# Binding the strands and loops of ribosomal protein eS6

How can a helical binder grip a surface where glycine-rich loops expose polar backbone, charged side chains cluster, and nonpolar patches lie scattered between them? This is the problem posed by the small ribosomal subunit protein eS6 from Natrinema. Every structure and outcome here is a model's prediction, plausible but untested by experiment.

Target sequence: MASFTVVVGDPESGSSYQLEAEEQDANRFMGKSIGEEVDGGSVGLDGYTLEITGGSDEAGRPLNGEVGGPNLTQVLMKGRQTGYHPKRDGERRRITVRGREISDAVAQVNASIAERGSTDVDDLLGEGGDDDE

Starting binder, 74 residues: GVVEELLKKIREIFENGLVKTPDELVKFLEDFYEKNKDEKVYEIYMGFKILAKQGNTLEQLRVYHEIVVKKYLQ

Predicted structure:
Amino acid sequence: MASFTVVVGDPESGSSYQLEAEEQDANRFMGKSIGEEVDGGSVGLDGYTLEITGGSDEAGRPLNGEVGGPNLTQVLMKGRQTGYHPKRDGERRRITVRGREISDAVAQVNASIAERGSTDVDDLLGEGGDDDE
Amino acid sequence: GVVEELLKKIREIFENGLVKTPDELVKFLEDFYEKNKDEKVYEIYMGFKILAKQGNTLEQLRVYHEIVVKKYLQ
Repeated sequence: MASFTVVVGDPESGSSYQLEAEEQDANRFMGKSIGEEVDGGSVGLDGYTLEITGGSDEAGRPLNGEVGGPNLTQVLMKGRQTGYHPKRDGERRRITVRGREISDAVAQVNASIAERGSTDVDDLLGEGGDDDE
Repeated sequence: GVVEELLKKIREIFENGLVKTPDELVKFLEDFYEKNKDEKVYEIYMGFKILAKQGNTLEQLRVYHEIVVKKYLQ
């Protein structure tokens, strides 16, 4: 069964909402990538449009918007030293990231409200916040 | 171990509101890695850094922390 947490950020209010997508709602995200839009009805935000901004698989490998497809790859990352003796960059190490496309390997999808509907988020979700307990 | 200590400190940061932005959390992680040059610490630090650079919110990073905890501390 495909399922993942969808954490929606609202740039106007500064609030974030932790929601869940399961089965057919989760399937509406499949094949979409960071930067693409999803109908907010997939997580109870009827009338809203969401933009996928990031995510992670269940092993904590982040989705990287610069890597195509849904598969793992290694990328070089630069760590910067700061403070006492700033250098341009000492260390470059490979880390494993996942490509930008949502798949059944994903455990967390991050999104931002791209177009607002006519009903307030709090009204659509009840008292607001992540009340799916 | 050092990974467990890091993940506990991140939990305390979120629970006590000790940072206000993703960049502040990433700075803590960078400083922690500079003092604890562990391969898993680096992976955790970079994971948060990637998410922060994408403009994800503190709450989105908090949820990510839960995944990382489950992975490393089982």

Each candidate makes replacements in the incumbent, the best design so far, and is compared with it. Target residues are always identified as such; all others belong to the binder.

## Helix 3 and its neighbours

Problem: Does Y45->W, in helix 3, make this a weaker binder?

Solution: No, it is predicted to be stronger. Neither ring touches the target steadily in this comparison, so the contacts leave the gain unexplained. W45 joins the incumbent.

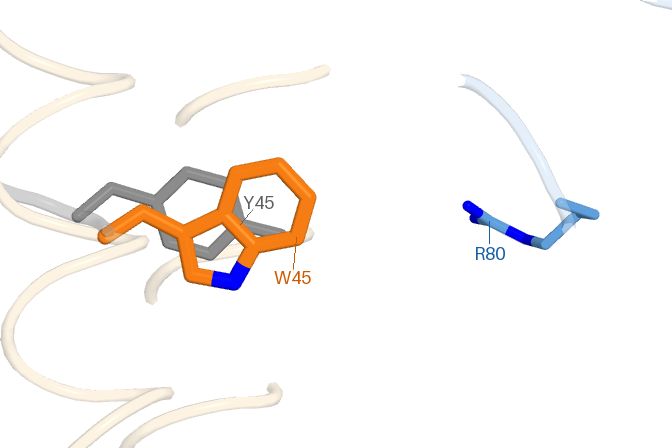
Y45->W near target R80, with the old side chain gray, the new one orange and target residues blue. Each close-up shows one of several predicted models, with close polar atoms joined by dashes; some don't hold up in repeat predictions, and the text doesn't count them.

Problem: How does Q54->R, in helix 3, alter recognition of the target?

Solution: Predicted recognition worsens greatly. Q54 hydrogen-bonds to the backbone of target T53, L63 and G65, whereas arginine only rests against target I34. An amide both donates and accepts hydrogen bonds, which the longer, donor-only arginine probably cannot imitate here.

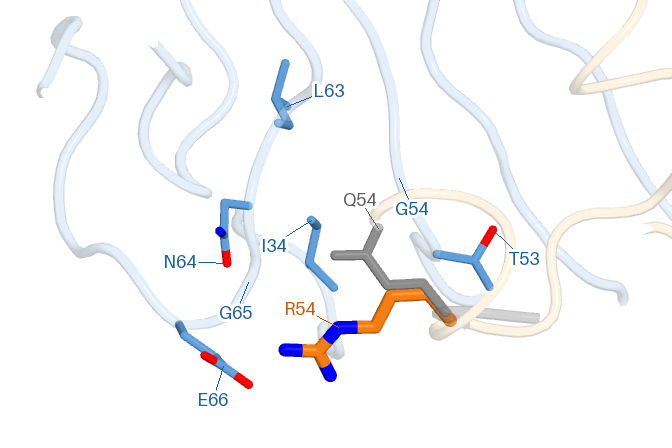
Q54->R with target I34, T53, L63 and G65.

Problem: Does L51->Y, in helix 3, help, hurt or make no difference?

Solution: It hurts predicted binding. Leucine lies against target P62. Tyrosine also reaches target G55, S56, Q108 and N110, hydrogen-bonding to S56 and Q108. However, Q54 loses its bonds to target T53 and G65, and I50 leaves target N64. The bulky ring may gain contacts at its neighbours' expense.

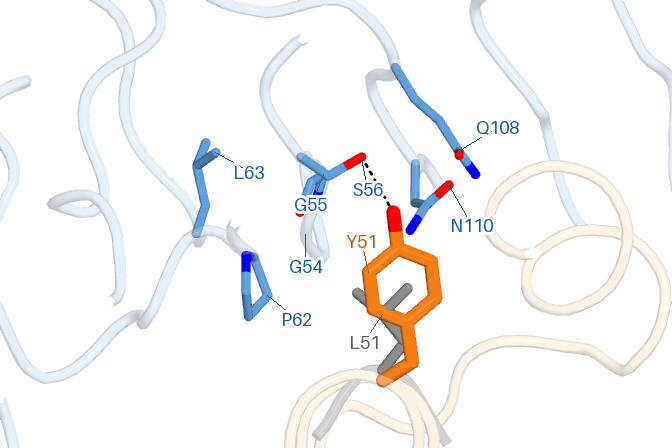
L51->Y with target S56, P62, Q108 and N110.

Problem: Determine whether Y64->N, in helix 4, retains, exceeds or falls short of the incumbent's binding.

Solution: It falls far short in the model. Tyrosine covers target S56 and G60 and hydrogen-bonds to the latter's backbone. Asparagine bonds to target S56 but gives up that coverage, and Q54 and I50 suffer the same losses as before. A small amide seems a poor substitute for the ring.

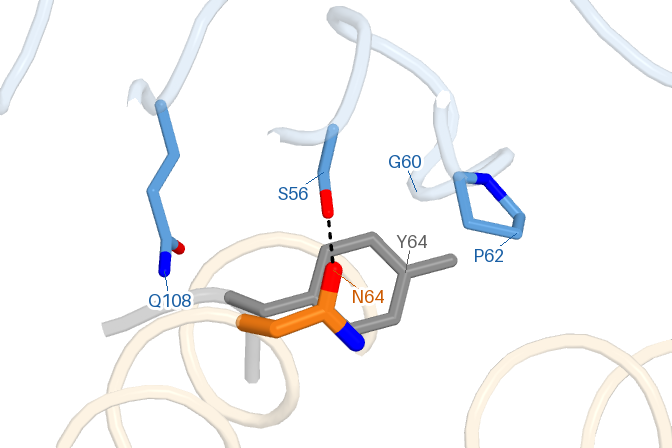
Y64->N with target S56, G60, P62 and Q108.

Problem: Is binding impaired by G47->N, in helix 3?

Solution: Yes, it is predicted to weaken. Glycine only grazes target P62, while asparagine presses against it and bonds to the backbone of target G60. Those Q54 and I50 contacts disappear again, suggesting that a side chain here disturbs the close fit.

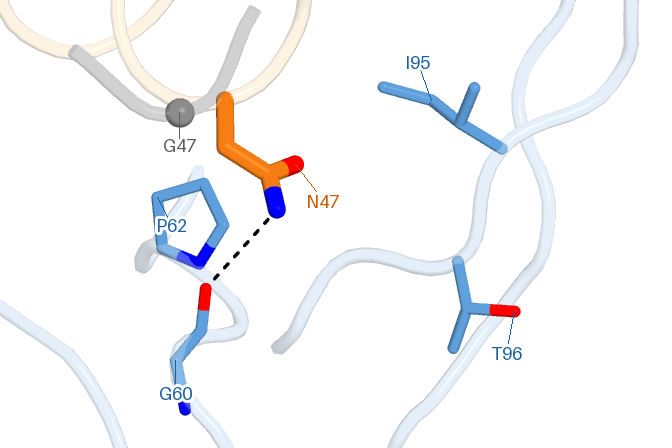
G47->N with target G60 and P62.

Problem: Classify I50->L (helix 3) with N56->H (the following loop) as affinity-enhancing, affinity-reducing or neutral.

Solution: The pair is predicted to reduce affinity. Leucine keeps target P62 but trades target N64 for I95. Histidine keeps the hydrogen bond to target N110 but loses the one to target T53's backbone, and Q54 lets go of target T53 and G65. Either replacement could be responsible.

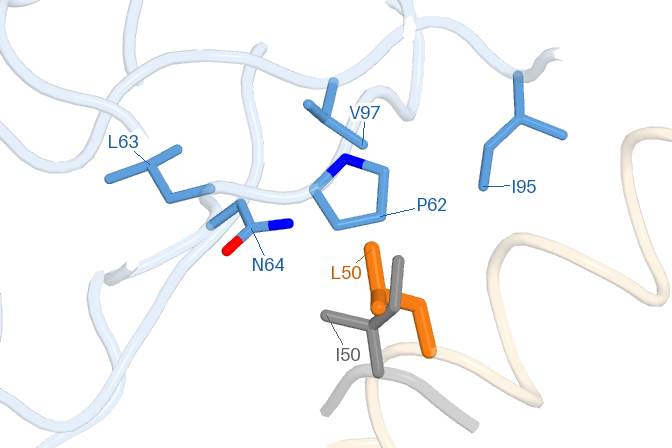
I50->L with target P62, N64 and I95.

Problem: Do Q54->S and R62->F, in helices 3 and 4, make a weaker binder?

Solution: Yes, a weaker one is expected. Serine, probably too short for glutamine's backbone partners, merely brushes target T53. Phenylalanine drops arginine's hydrogen bond to target Q18 and finds no lasting contact. Both losses may matter.

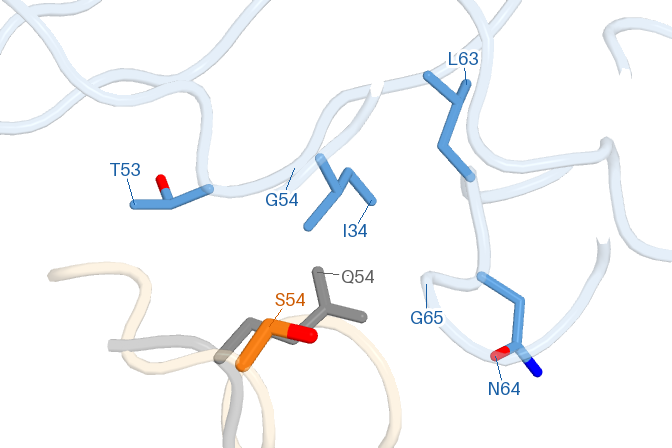
Q54->S with target T53, L63 and G65.

## Helix 2 and the interface margins

Problem: How do E34->F (helix 2) and K71->R (helix 4) alter recognition?

Solution: Predicted recognition improves. Glutamate has no stable partner, whereas phenylalanine lies against target R80 and E91, and neighbouring Y33 gains contact with target E91. The ring may suit the nonpolar stems of these charged residues. Arginine preserves lysine's contacts with target A59, though it approaches the like charge of target R61. Neither replacement is tested alone, and both enter the incumbent.

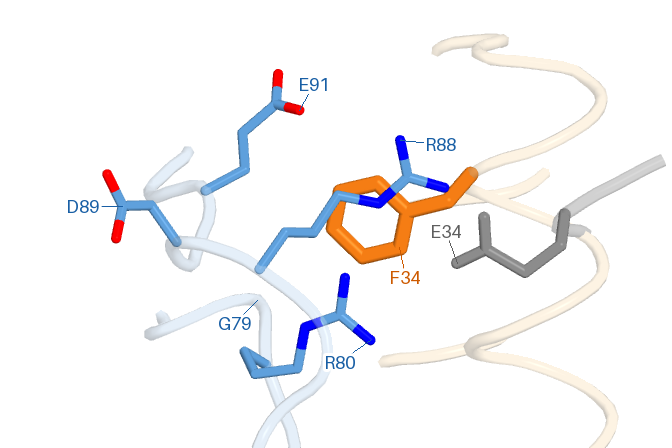
E34->F with target R80 and E91.

Problem: Rate E15->D, in helix 1: helpful, harmful or neutral?

Solution: Neutral, by prediction. Neither residue engages the target, and the charge is conserved. The incumbent keeps E15.

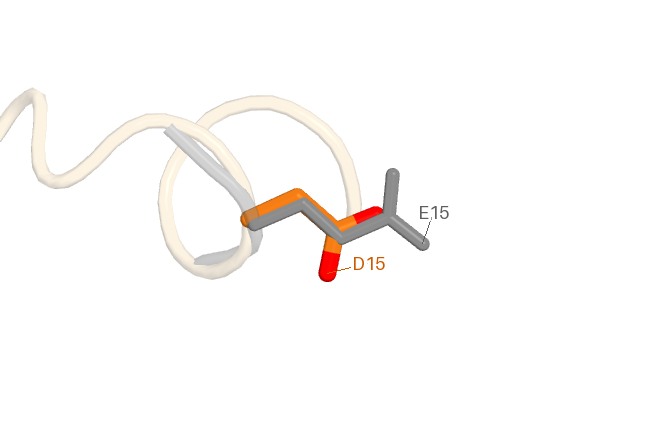
E15->D, with no target residue close enough to draw.

Problem: Does Y33->N (helix 2) with R71->H (helix 4) retain, exceed or fall short of the incumbent's binding?

Solution: Computed binding falls far short. Tyrosine hydrogen-bonds to target E91 and R93, while asparagine holds neither. F34's packing and K37's salt bridge with target E91 also vanish. Histidine still touches target A59 but loses the backbone bond. Y33 may organise the contacts around it, though the pairing prevents a firm attribution.

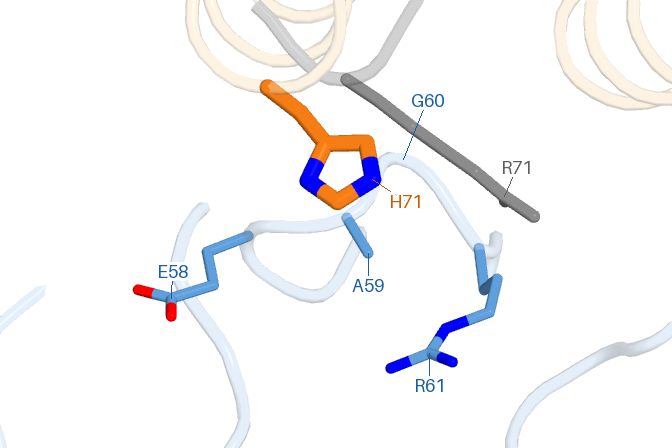
R71->H with target A59 and R61.

Problem: Is binding impaired by E30->L, in helix 2?

Solution: No, it is predicted to be preserved. Glutamate skims target R80 and Q81, and leucine skims only Q81, apparently burying little. F34 loses contact with target R80 at no evident cost. E30 stays.

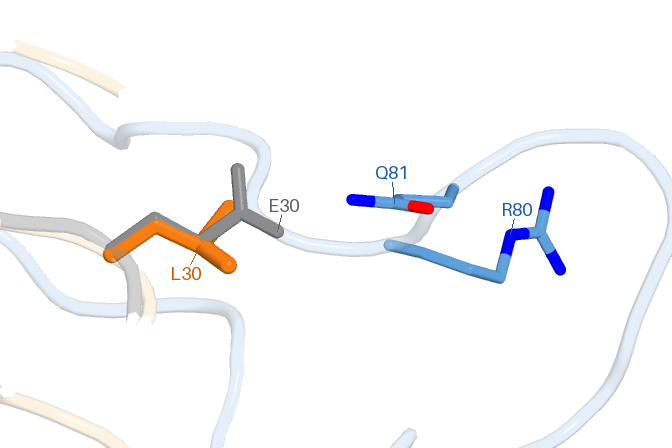
E30->L with target R80 and Q81.

Problem: Classify N56->Q, in the loop between helices 3 and 4, by its effect on affinity.

Solution: It is modelled as neutral. The longer amide drops a side-chain bond to target T53 but still bonds to that residue's backbone and to target N110, which seems sufficient. N56 stays.

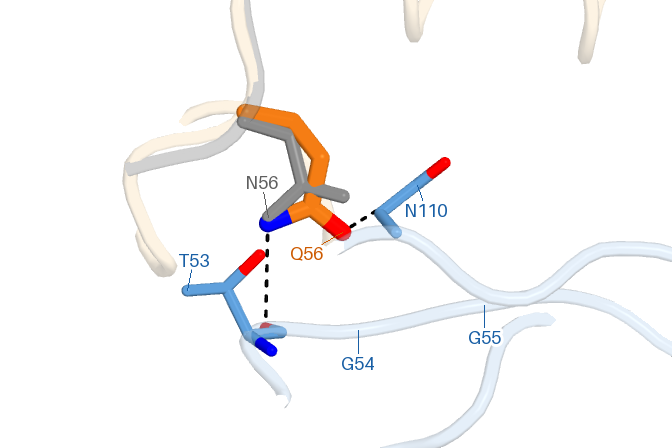
N56->Q with target T53 and N110.

## Helices 3 and 4 against the target

Problem: Do L51->V (helix 3) and I67->Q (helix 4) give a weaker binder?

Solution: Yes, much weaker in the prediction. The shorter valine scarcely reaches target P62. Glutamine exchanges isoleucine's packing against target E58 and Q108 for hydrogen bonds to target S56 and Q108, while Q54 and I50 again lose contacts. The new polar bonds apparently cannot repay these combined losses.

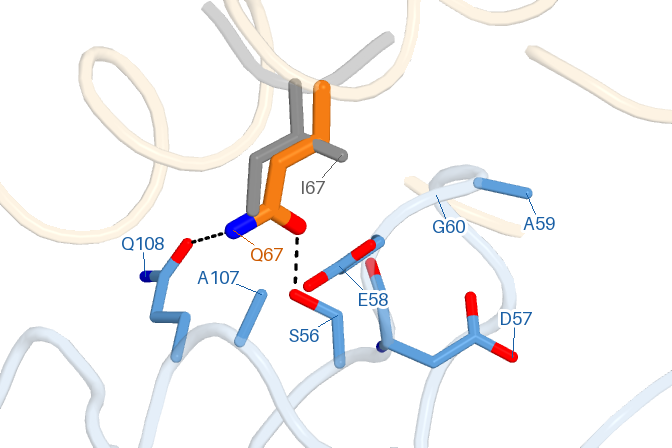
I67->Q with target S56, E58 and Q108.

Problem: How do Y42->V and Q54->R, both in helix 3, alter recognition?

Solution: Modelled recognition worsens sharply. Tyrosine bonds to the backbone of target M77 and lies against target R93 and I95; valine only touches M77. Arginine again forfeits glutamine's bonds, the binder shifts, and Y33 releases target E91 and R93. Since Q54->R is very damaging alone, valine's share is uncertain.

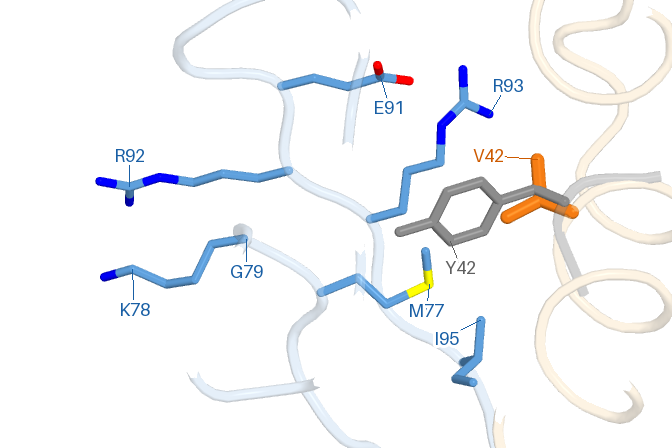
Y42->V with target M77, R93 and I95.

Problem: Do V63->K and I67->V, both in helix 4, help, hurt or make no difference?

Solution: They hurt predicted binding badly. Lysine keeps valine's contacts with target V7 and Q108 and adds target Q18, but brings a charge with no salt bridge. The smaller V67 keeps target E58 and loses Q108. Either the charge or the lost packing could be costly.

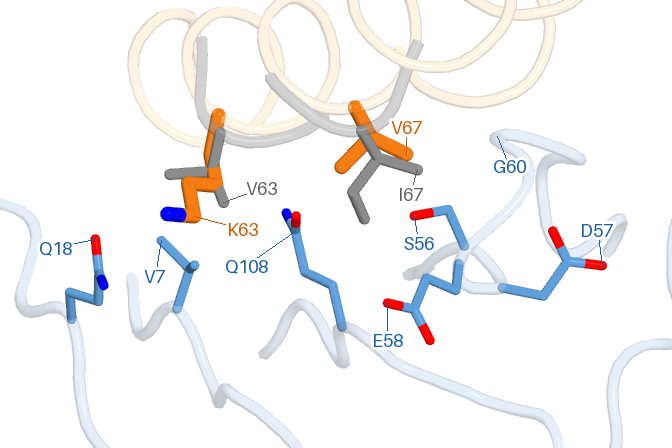
I67->V and V63->K with target V7, Q18, E58 and Q108.

Problem: Determine how E30->Q (helix 2) with V63->Y (helix 4) compares with the incumbent.

Solution: Its expected binding falls far short. Position 30 remains marginal, near target R80 and Q81. Tyrosine keeps target V7 and hydrogen-bonds to target Q18, but loses target Q108. Given the earlier tolerance of leucine at 30, the large ring is the likelier cause.

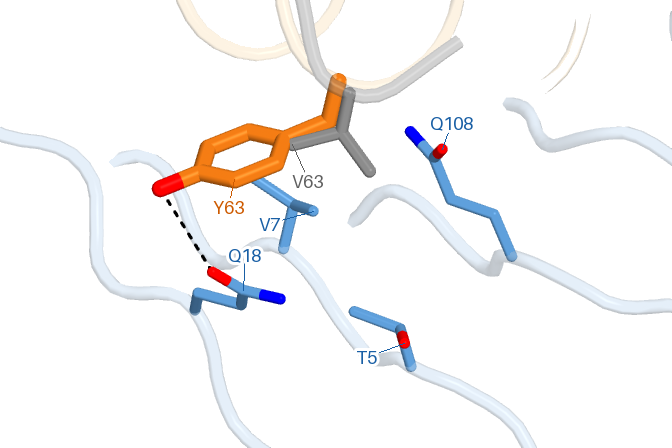
V63->Y with target V7, Q18 and Q108.

Problem: Is binding impaired by T57->N (the loop before helix 4) with I67->F (helix 4)?

Solution: No, it is predicted to be enhanced. Asparagine preserves threonine's hydrogen bond to target S16. Phenylalanine keeps target E58 and Q108 and adds target A107. Elsewhere, K70 forms a salt bridge with target E58, Y64 meets target P62, and Y42 bonds to target G79's backbone. Fuller nonpolar packing is a plausible, though not isolated, cause. Both replacements join the incumbent.

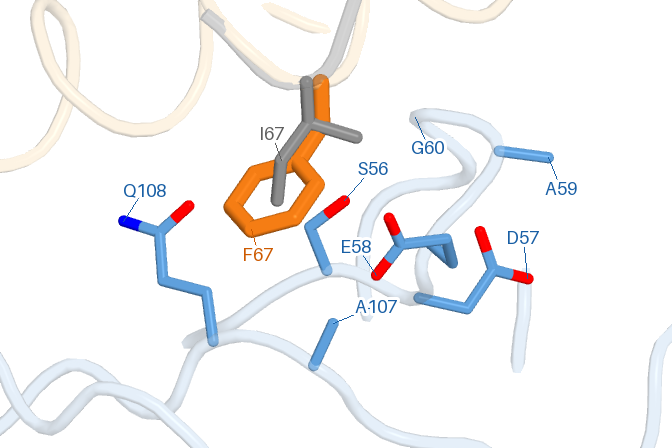
I67->F with target E58, A107 and Q108.

Problem: Classify Q54->F (helix 3) with N57->S (the following loop) by its effect on affinity.

Solution: The pair lowers predicted affinity. Serine maintains the bond to target S16. Phenylalanine contacts target I34 and G65 but cannot make glutamine's hydrogen bonds, the likelier source of the decline.

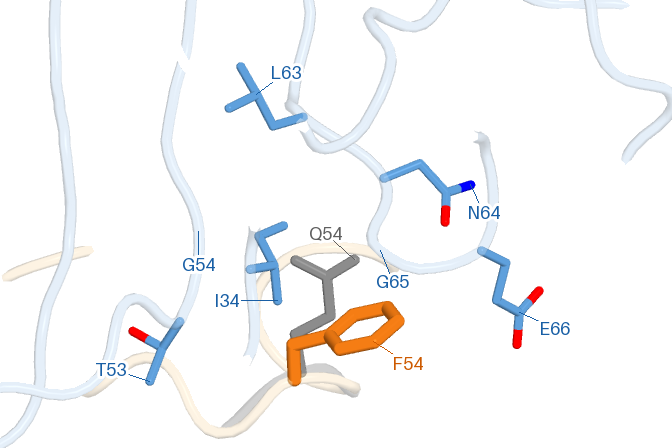
Q54->F with target I34, T53, L63 and G65.

## What this target asks of a binder

The best design carries Y45->W, E34->F, K71->R, T57->N and I67->F. It is predicted to bind far better than the start, with a confidently modelled interface in which W45 now touches target G79.

Final binder: GVVEELLKKIREIFENGLVKTPDELVKFLEDFYFKNKDEKVYEIWMGFKILAKQGNNLEQLRVYHEFVVKRYLQ

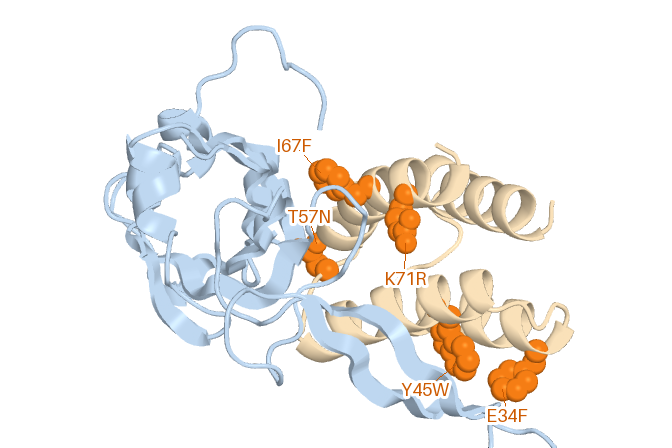
The final complex, with the target pale blue, the binder pale orange and side chains that differ from the start as orange spheres.

The predictions favor glutamine at binder position 54, bonding to the backbone of target T53, L63 and G65, and an amide at 56 for target T53 and N110. Q60, never varied, adds bonds to the backbone of target V7 and A111.

They also favor aromatic side chains: Y33 and F34 around target E91, Y42 by target M77 and R93, W45 at the margin, Y64 over target S56 and G60, and F67 against target E58, A107 and Q108. Only for 45 and 64 does the evidence come from single replacements.

Near target P62, the preferred set is G47, I50 and L51, and near target V7 it is the compact V63. Positions 15 and 30 appear more forgiving. The predictions argue against added bulk at 47, 51 or 63, a smaller or polar residue at 67, and new contacts that come at the price of Q54's hydrogen bonds.